# Redesigning a minibinder for a FeoA-like protein

The binder covers a patch of strands, loops and adjoining helices on its target, the ferrous iron transporter FeoA-like domain-containing protein from Magnetospirillum. Every structure and binding effect described here is predicted by computation, not measured.

Target sequence: MTSLTPDLIQSRRSNQTVRAMPLAQAKIGNVLRVVALRGGGKEIEELAAAGFTPGRLCVVLSLLPGGATLIGLDERRLAIGSNVAAEIWVRLVAG

Starting binder, 78 residues: QILPFRIILEELVKGKPNIEFSFSFPDPKEKKIFLKSAIRDLKEYKKTLNKKEVKILDKRFEKLLRKNFKNYKKILKQ

Modelled complex:
């Protein structure tokens, strides 16, 4: 077992953990798991209070004029502006 | 004709009344573009509805704006 073994282990961890991306990069129909909300602004705090928190499952319903992303989260519909969406990290749900 | 806000408008007319909408727009330019497009889509979508559906949509769209935006009456005049 050489340096290749440590690289292989790290590679498998990367493959088993889908790389997080900003919500602003998500596409219509993506099913996403929330990874982190990185900003500290009022909008991020309001989203967290509304249940948009790490571990939650959501879906991109539409991309709206002006750069907003429309998210379905249970019975909530969240139109999230591009600046806010850039600070929310999500990952695609593995199929 | 493509209506970017069709999903929201359809849900206001046909969806469950407990669906909650919220908006997070710190950028006033992005908010303005969003709202102008929503109002335009509202007017076009209403052309496909009967009188009962129009009344439902108007009422629920105004409620959505009132809950989420302080100047909603000014927004509706656009």

The binder lays a strand alongside target residues E75 to G81, while two of its helices cover the area around target L64, P65 and L70. Each trial changes the reference, meaning the best design so far, and is compared with it. Changed residues always belong to the binder, and the partners they touch belong to the target.

## Trial 1: E11->L and F23->Y

Q: E11, in helix 1, forms a salt bridge with target R77, and F23, in the strand, rests on A79. If we make E11->L and F23->Y, do we lose affinity?

A: Yes, predicted affinity falls. The pose shifts, L11 meets R77 without a charge to pair, and Y23 only grazes the target. Its added hydroxyl may fit poorly, but either change could be responsible.

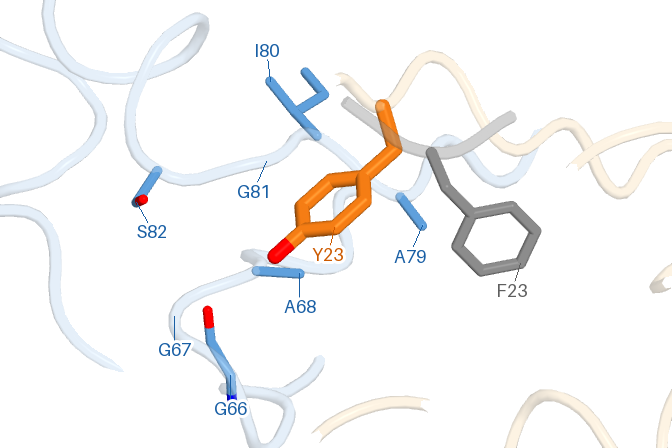
F23->Y near target A68, A79 and G81, with the old binder laid onto the new pose (old side chain gray, new orange, target blue). The close-ups each come from a single predicted structure, whose polar contacts are dashed; only those that persist from model to model count as bonds in the text.

## Trial 2: D27->E and S37->K

Q: Loop residue D27 just brushes target N83, and S37, in helix 2, touches P65. Gain, loss or no change from D27->E with S37->K?

A: A predicted loss. E27 hydrogen-bonds to N83 and K37 still touches P65, but binder E30 loosens against S82 and binder F34 leaves A79. Helix 2 may sit less well.

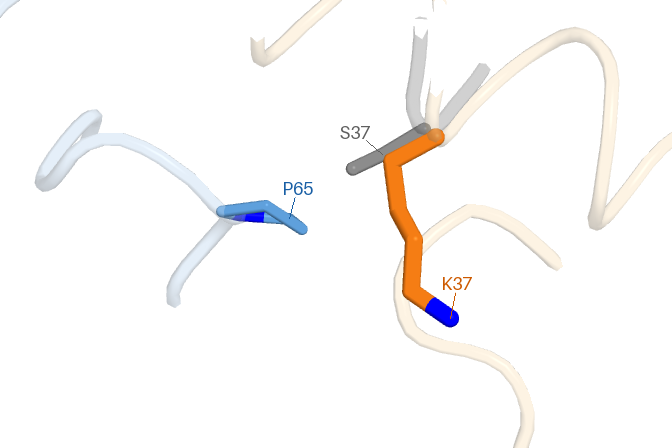
S37->K beside target P65.

## Trial 3: E30->Y

Q: E30, in helix 2, nestles against target G66, G81 and S82, hydrogen-bonding to the A68 and S82 backbone and the S82 side chain. Can E30->Y be regarded as beneficial for engagement of the target?

A: No, it is predicted to be detrimental. Y30 touches only G66, and the hydrogen bonds vanish. A bulky ring probably cannot replace a carboxylate in this polar niche.

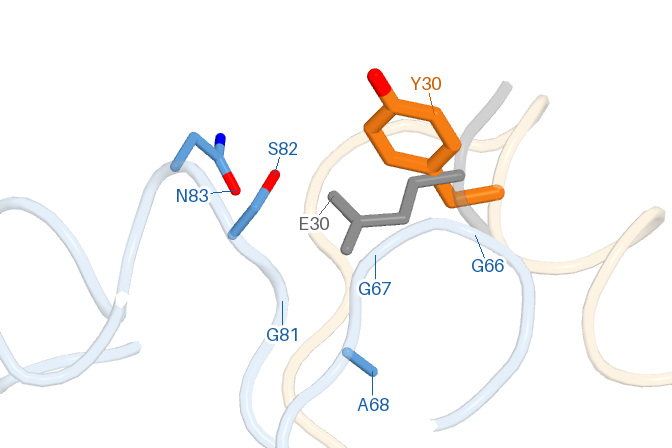
E30->Y near target G66, A68 and S82.

## Trial 4: E11->L and E30->D

Q: E11 pairs with target R77, and E30 hydrogen-bonds to A68 and S82. If we make E11->L and E30->D, do we lose affinity?

A: Yes, predicted affinity falls sharply, and the binder cannot be placed reliably. Aspartate may be too short to reach glutamate's partners, though this trial does not separate the two changes.

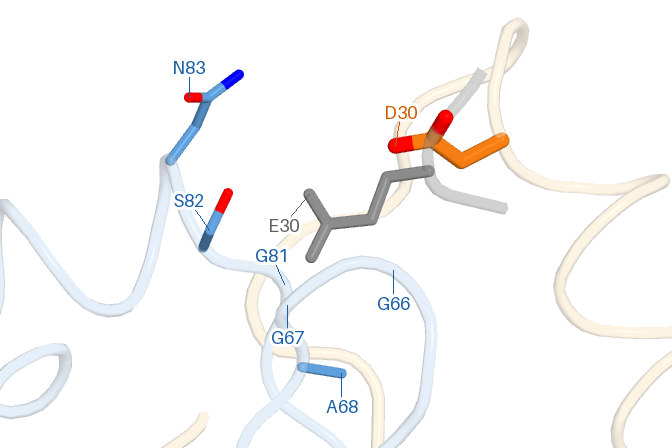
E30->D near target A68 and S82, with the variant laid onto the earlier design's pose.

## Trial 5: F21->D

Q: F21, in the strand, leans against target R77. Gain, loss or no change from F21->D?

A: A large predicted loss, with no trustworthy pose. An acid beside arginine sounds attractive, but aspartate removes a broad nonpolar surface and is a poor strand former, so the binder's own fold may suffer.

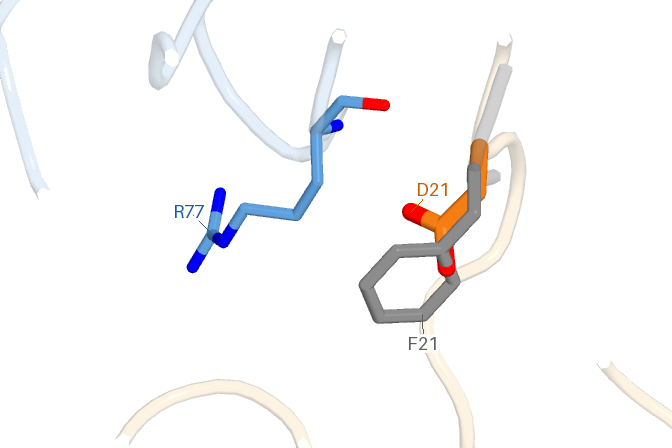
F21->D beside target R77.

## Trial 6: I7->V

Q: I7, in helix 1, touches target L61. Can I7->V be regarded as beneficial for engagement of the target?

A: No, it is predicted to be inconsequential, so I7 stays. V7 touches L70 instead, and this nonpolar patch seems to tolerate a slightly smaller side chain.

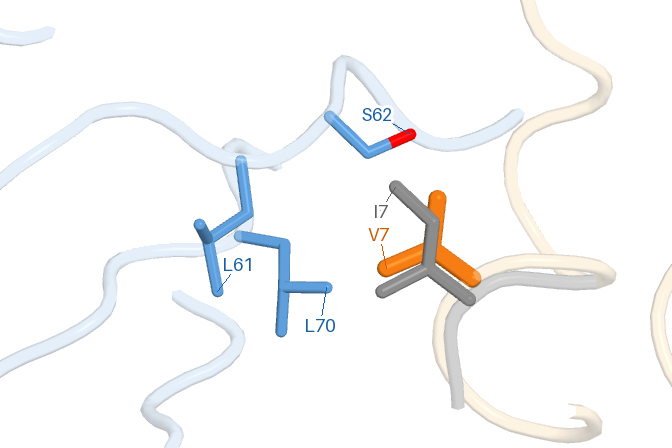
I7->V near target L61 and L70.

## Trial 7: I7->V and N18->F

Q: I7 touches target L61, while loop residue N18 only skims E75. If we make I7->V and N18->F, do we lose affinity?

A: No, predicted affinity is kept, and the reference stands. V7 makes little contact with L61, and F18 little with E75. The ring apparently finds no useful nonpolar surface.

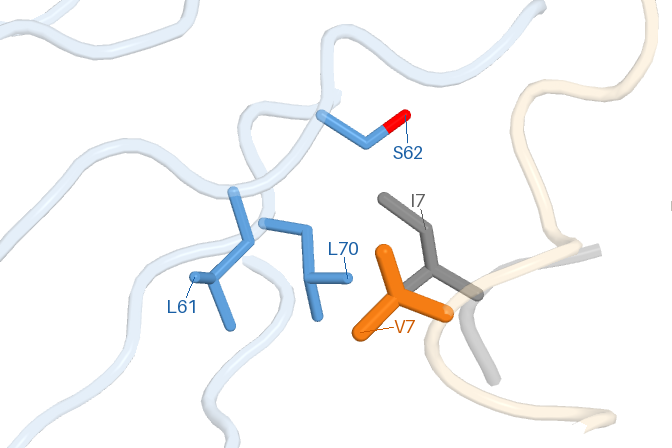
I7->V beside target L61, S62 and L70.

## Trial 8: F5->Q and E20->H

Q: Loop residue F5 covers target L64 and P65. Strand residue E20 makes backbone hydrogen bonds with E75 and R77 and a salt bridge with R76. Gain, loss or no change from F5->Q with E20->H?

A: A predicted loss, in a different pose. Q5 has no stable contact, while H20 lies against A50 and L78 and bonds to the A79 backbone. The strand seems to slip out of register, perhaps because both nonpolar cover and a charge pair are gone.

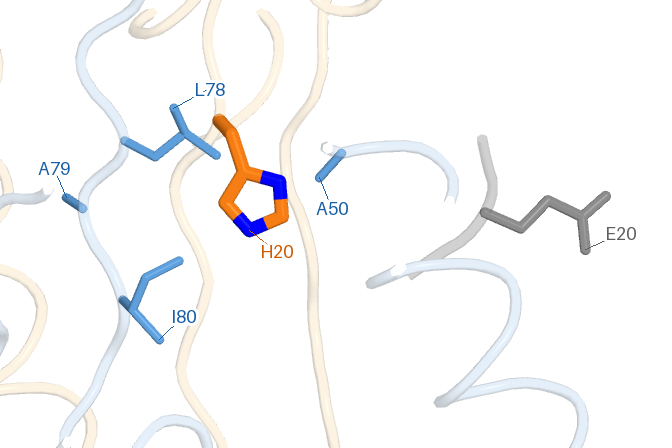
E20->H near target A50, L78 and A79, with the old binder laid onto the new pose.

## Trial 9: E11->D and S22->I

Q: E11 pairs with target R77, and strand residue S22 makes only backbone hydrogen bonds, with R77 and A79. Can E11->D with S22->I be regarded as beneficial for engagement of the target?

A: Yes, the pair is predicted to be beneficial, and both enter the reference. D11 keeps the salt bridge, while I22 keeps the backbone bonds and reaches A50 and L78. Covering that nonpolar surface with a strand-favoring residue is a plausible cause, although neither change is tested alone.

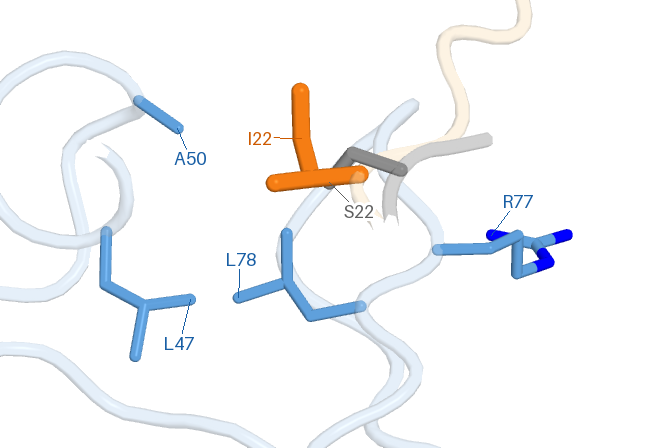
S22->I near target L47, A50 and L78.

## Trial 10: P26->S

Q: P26, in the loop after the strand, touches target E43 and V84. If we make P26->S, do we lose affinity?

A: No, we gain predicted affinity, and S26 joins the reference. It touches only E43, but binder S24 now meets L47 and hydrogen-bonds to the E43 backbone, and binder F34 returns to A79. Removing the rigid proline may let its neighbors settle.

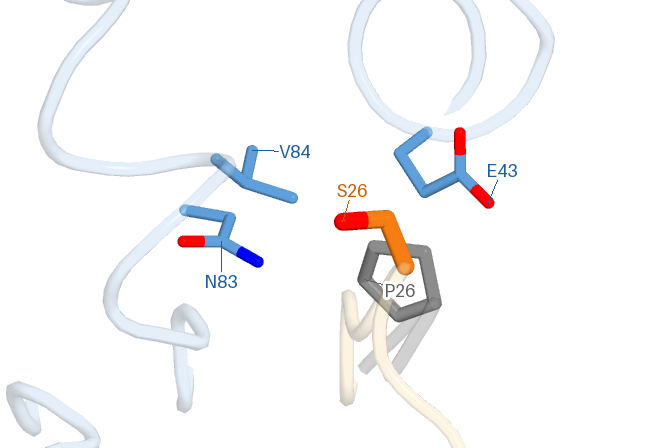
P26->S near target E43, N83 and V84.

## Trial 11: K16->G and R40->K

Q: In the reference, loop residue K16 forms a salt bridge with target E75, while R40, in helix 2, has no lasting contact. Gain, loss or no change from K16->G with R40->K?

A: No predicted change, and neither is kept. Neither new residue holds a contact, which suggests that the bridge to E75 contributes little.

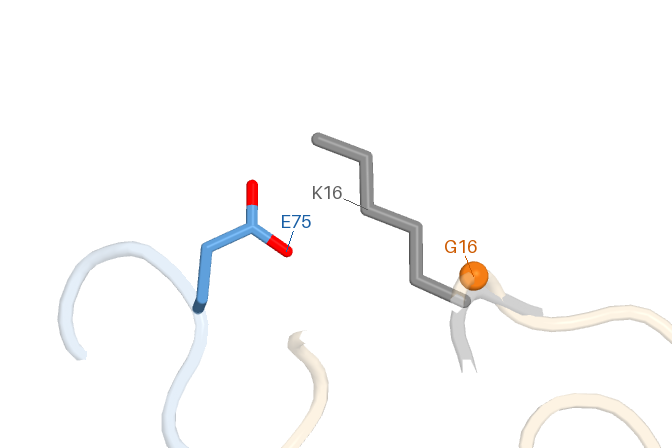
K16->G near target E75.

## Trial 12: K16->R

Q: K16 pairs with target E75. Can K16->R be regarded as beneficial for engagement of the target?

A: No, it is inconsequential in the prediction, so K16 remains. Arginine preserves the salt bridge. Keeping or removing that charge gives similar outcomes, perhaps because water competes well at the rim of an interface.

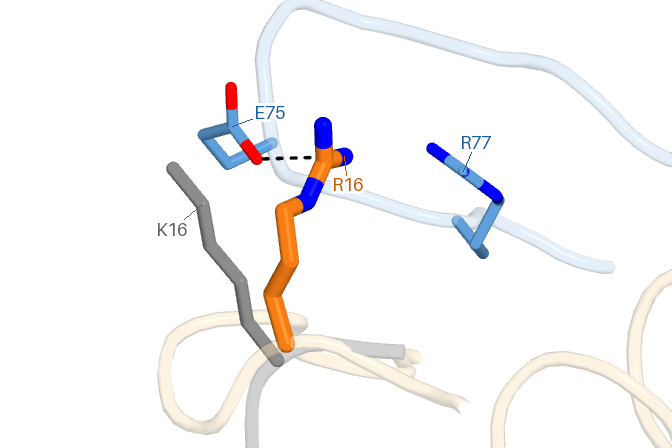
K16->R near target E75 and R77.

## Trial 13: S24->I and P28->I

Q: Strand residue S24 touches target L47 and hydrogen-bonds to the backbone of E43, A79 and G81. P28, in helix 2, has no regular partner. If we make S24->I and P28->I, do we lose affinity?

A: No, predicted affinity rises, and both are carried forward. I24 gives up the bond to E43 but keeps the strand pairing and fits against E43, E46 and L47. That broader contact may help, though I28, still without a partner, could act through the binder's fold.

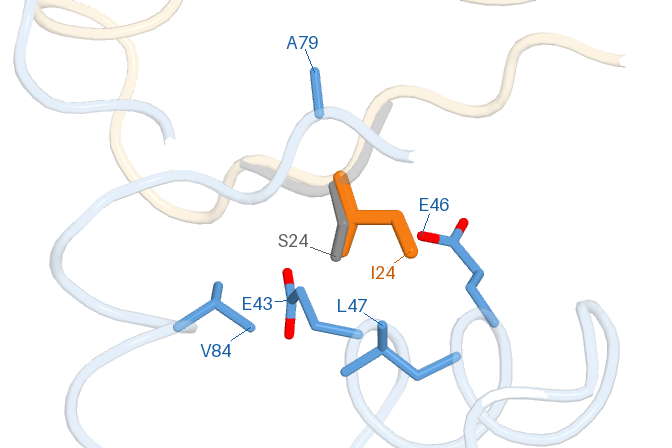
S24->I beside target E43, E46 and L47.

## Trial 14: F5->R and I22->V

Q: F5 covers target L64 and P65, and I22 now rests on A50 while pairing with the R77 and A79 backbone. Gain, loss or no change from F5->R with I22->V?

A: A large predicted loss. V22 keeps those contacts, but R5 loses L64 and binder P4 leaves P65. A charge on this nonpolar patch is the likelier culprit, though the smaller valine may contribute.

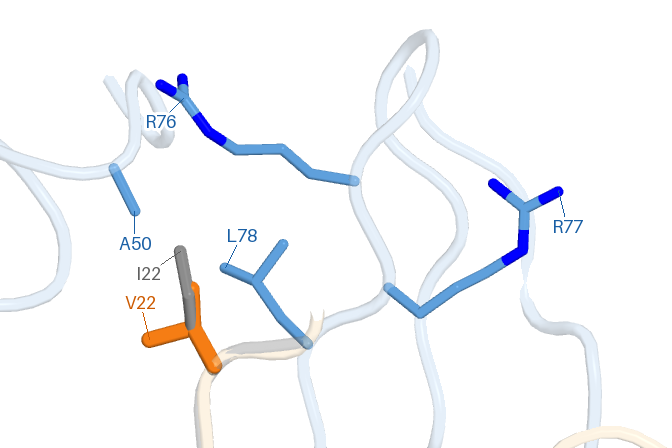
I22->V near target A50, R77 and L78.

## Trial 15: F5->I

Q: F5 spans target L64 and P65. Can F5->I be regarded as beneficial for engagement of the target?

A: No, it is predicted to be detrimental. I5 reaches only P65, and although binder I8 picks up L64, binder F34 loses A79. Being nonpolar seems insufficient here: the ring's breadth probably matters, which also fits the glutamine and arginine trials.

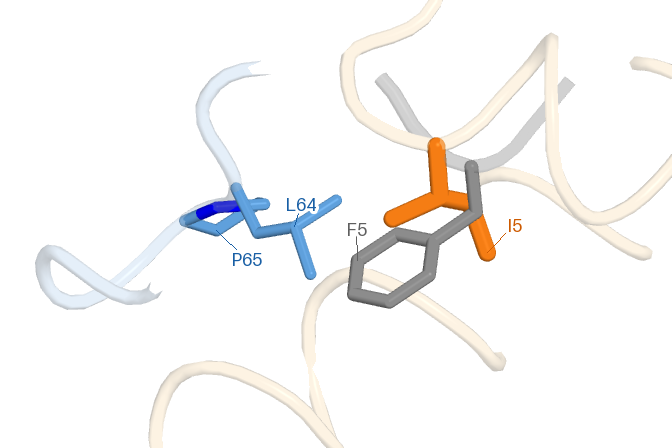
F5->I beside target L64 and P65.

## Trial 16: D11->L and V54->I

Q: D11 forms a salt bridge with target R77, while V54, in helix 3, has no consistent contact. If we make D11->L and V54->I, do we lose affinity?

A: No, predicted affinity holds, and the reference is unchanged. L11 lies against R77, and I54 still has no partner. The bridge appears dispensable here, which points toward F23->Y and E30->D in trials 1 and 4, although those use an earlier reference.

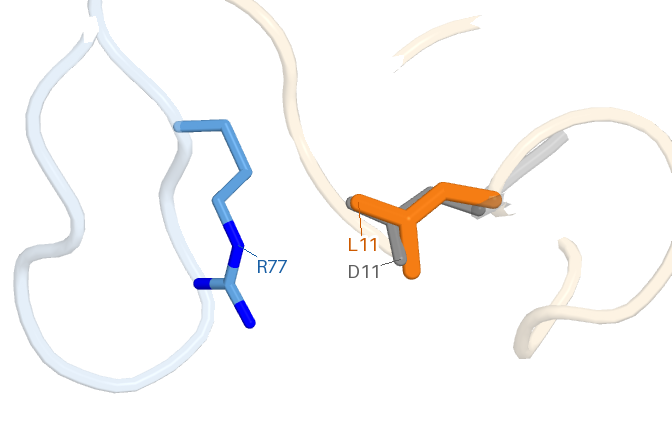
D11->L beside target R77.

## Trial 17: I22->L and S37->N

Q: I22 rests on target A50, and S37 on P65. Gain, loss or no change from I22->L with S37->N?

A: No predicted change, so neither is adopted. L22 keeps the backbone bonds and trades A50 for L78, while N37 still meets P65. One nonpolar contact seems to stand in for the other.

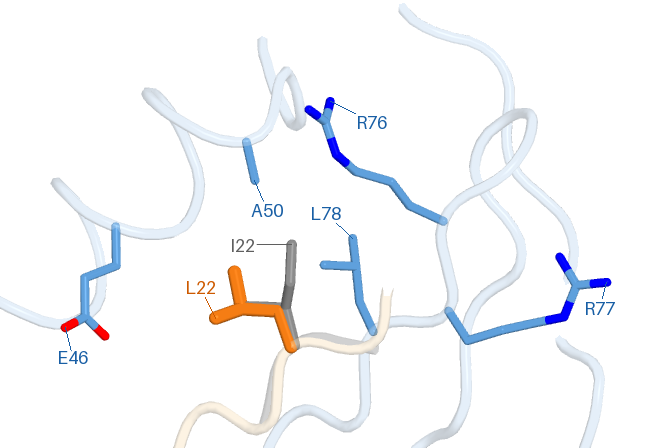
I22->L near target A50 and L78.

## Trial 18: E20->T and F23->Y

Q: E20 pairs with target R76 and the E75 and R77 backbone, and F23 rests on A79. Can E20->T with F23->Y be regarded as beneficial for engagement of the target?

A: No, the pair is predicted to be strongly detrimental. T20 retains only its backbone link to R77, Y23 hardly reaches A68 and A79, and binder F21 and I22 lose side-chain contacts. The strand appears to loosen, and the blame cannot be divided.

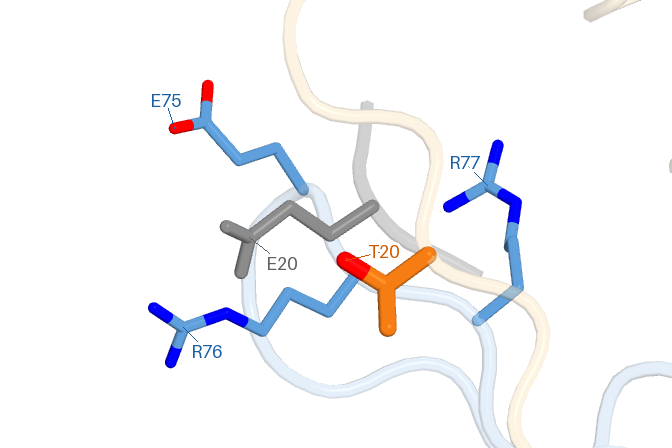
E20->T near target E75, R76 and R77.

## Trial 19: I24->K and F34->L

Q: I24 fits against target E43, E46 and L47, and F34, in helix 2, touches L64 and A79. If we make I24->K and F34->L, do we lose affinity?

A: Yes, predicted affinity drops steeply. K24 keeps its contacts and adds a salt bridge with E46, but L34 no longer reaches A79, and binder F5, I22 and S26 each lose a partner. The smaller leucine may leave a gap, or lysine may suit the strand poorly.

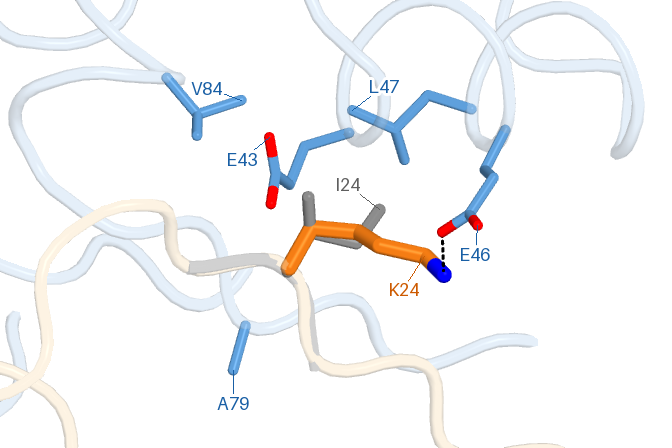
I24->K beside target E43, E46 and L47.

## The resulting design

The best design comes from trial 13 and carries E11->D, S22->I, S24->I, P26->S and P28->I. It is predicted to bind far better than the start, with a confidently modelled interface.

Final sequence: QILPFRIILEDLVKGKPNIEFIFIFSDIKEKKIFLKSAIRDLKEYKKTLNKKEVKILDKRFEKLLRKNFKNYKKILKQ

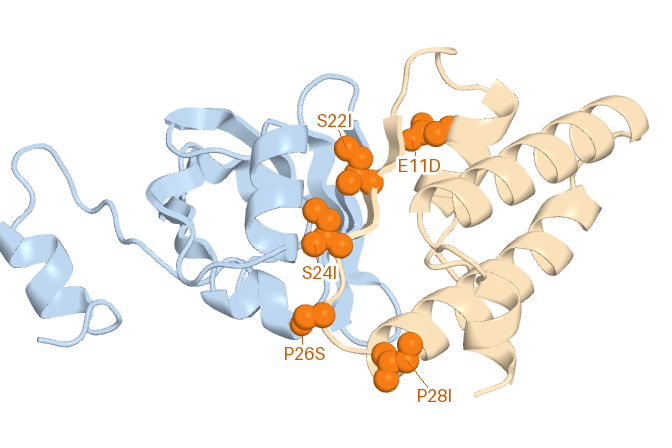
The whole final complex, with the target pale blue, the binder pale orange and side chains that differ from the start as orange spheres.

## What this target wants from a binder

The predictions favor a binder strand, residues 20 to 24, paired with the target backbone at E75, R77, A79 and G81. Along it they favor glutamate at 20 for target R76, phenylalanine at 21 and 23 for R77 and A79, isoleucine or leucine at 22 near A50 and L78, and isoleucine at 24 against E43, E46 and L47. Of these positions, only 21 is tested alone. Just past the strand, serine at 26 is preferred to proline.

Beside the strand, the predictions favor binder F5 across target L64 and P65, and binder E30 hydrogen-bonded to target S82. Binder F34, spanning target L64 and A79, also looks worth keeping, on less direct evidence. Binder positions 7, 11, 16 and 18 appear more forgiving.

They argue against shrinking F5 or making it polar, against aspartate at 21 and against tyrosine at 30. Tyrosine at 23 and aspartate at 30 are suspect too, though each appears only alongside another change. An added hydrogen bond or salt bridge is no guarantee of a predicted gain when the surrounding fit loosens.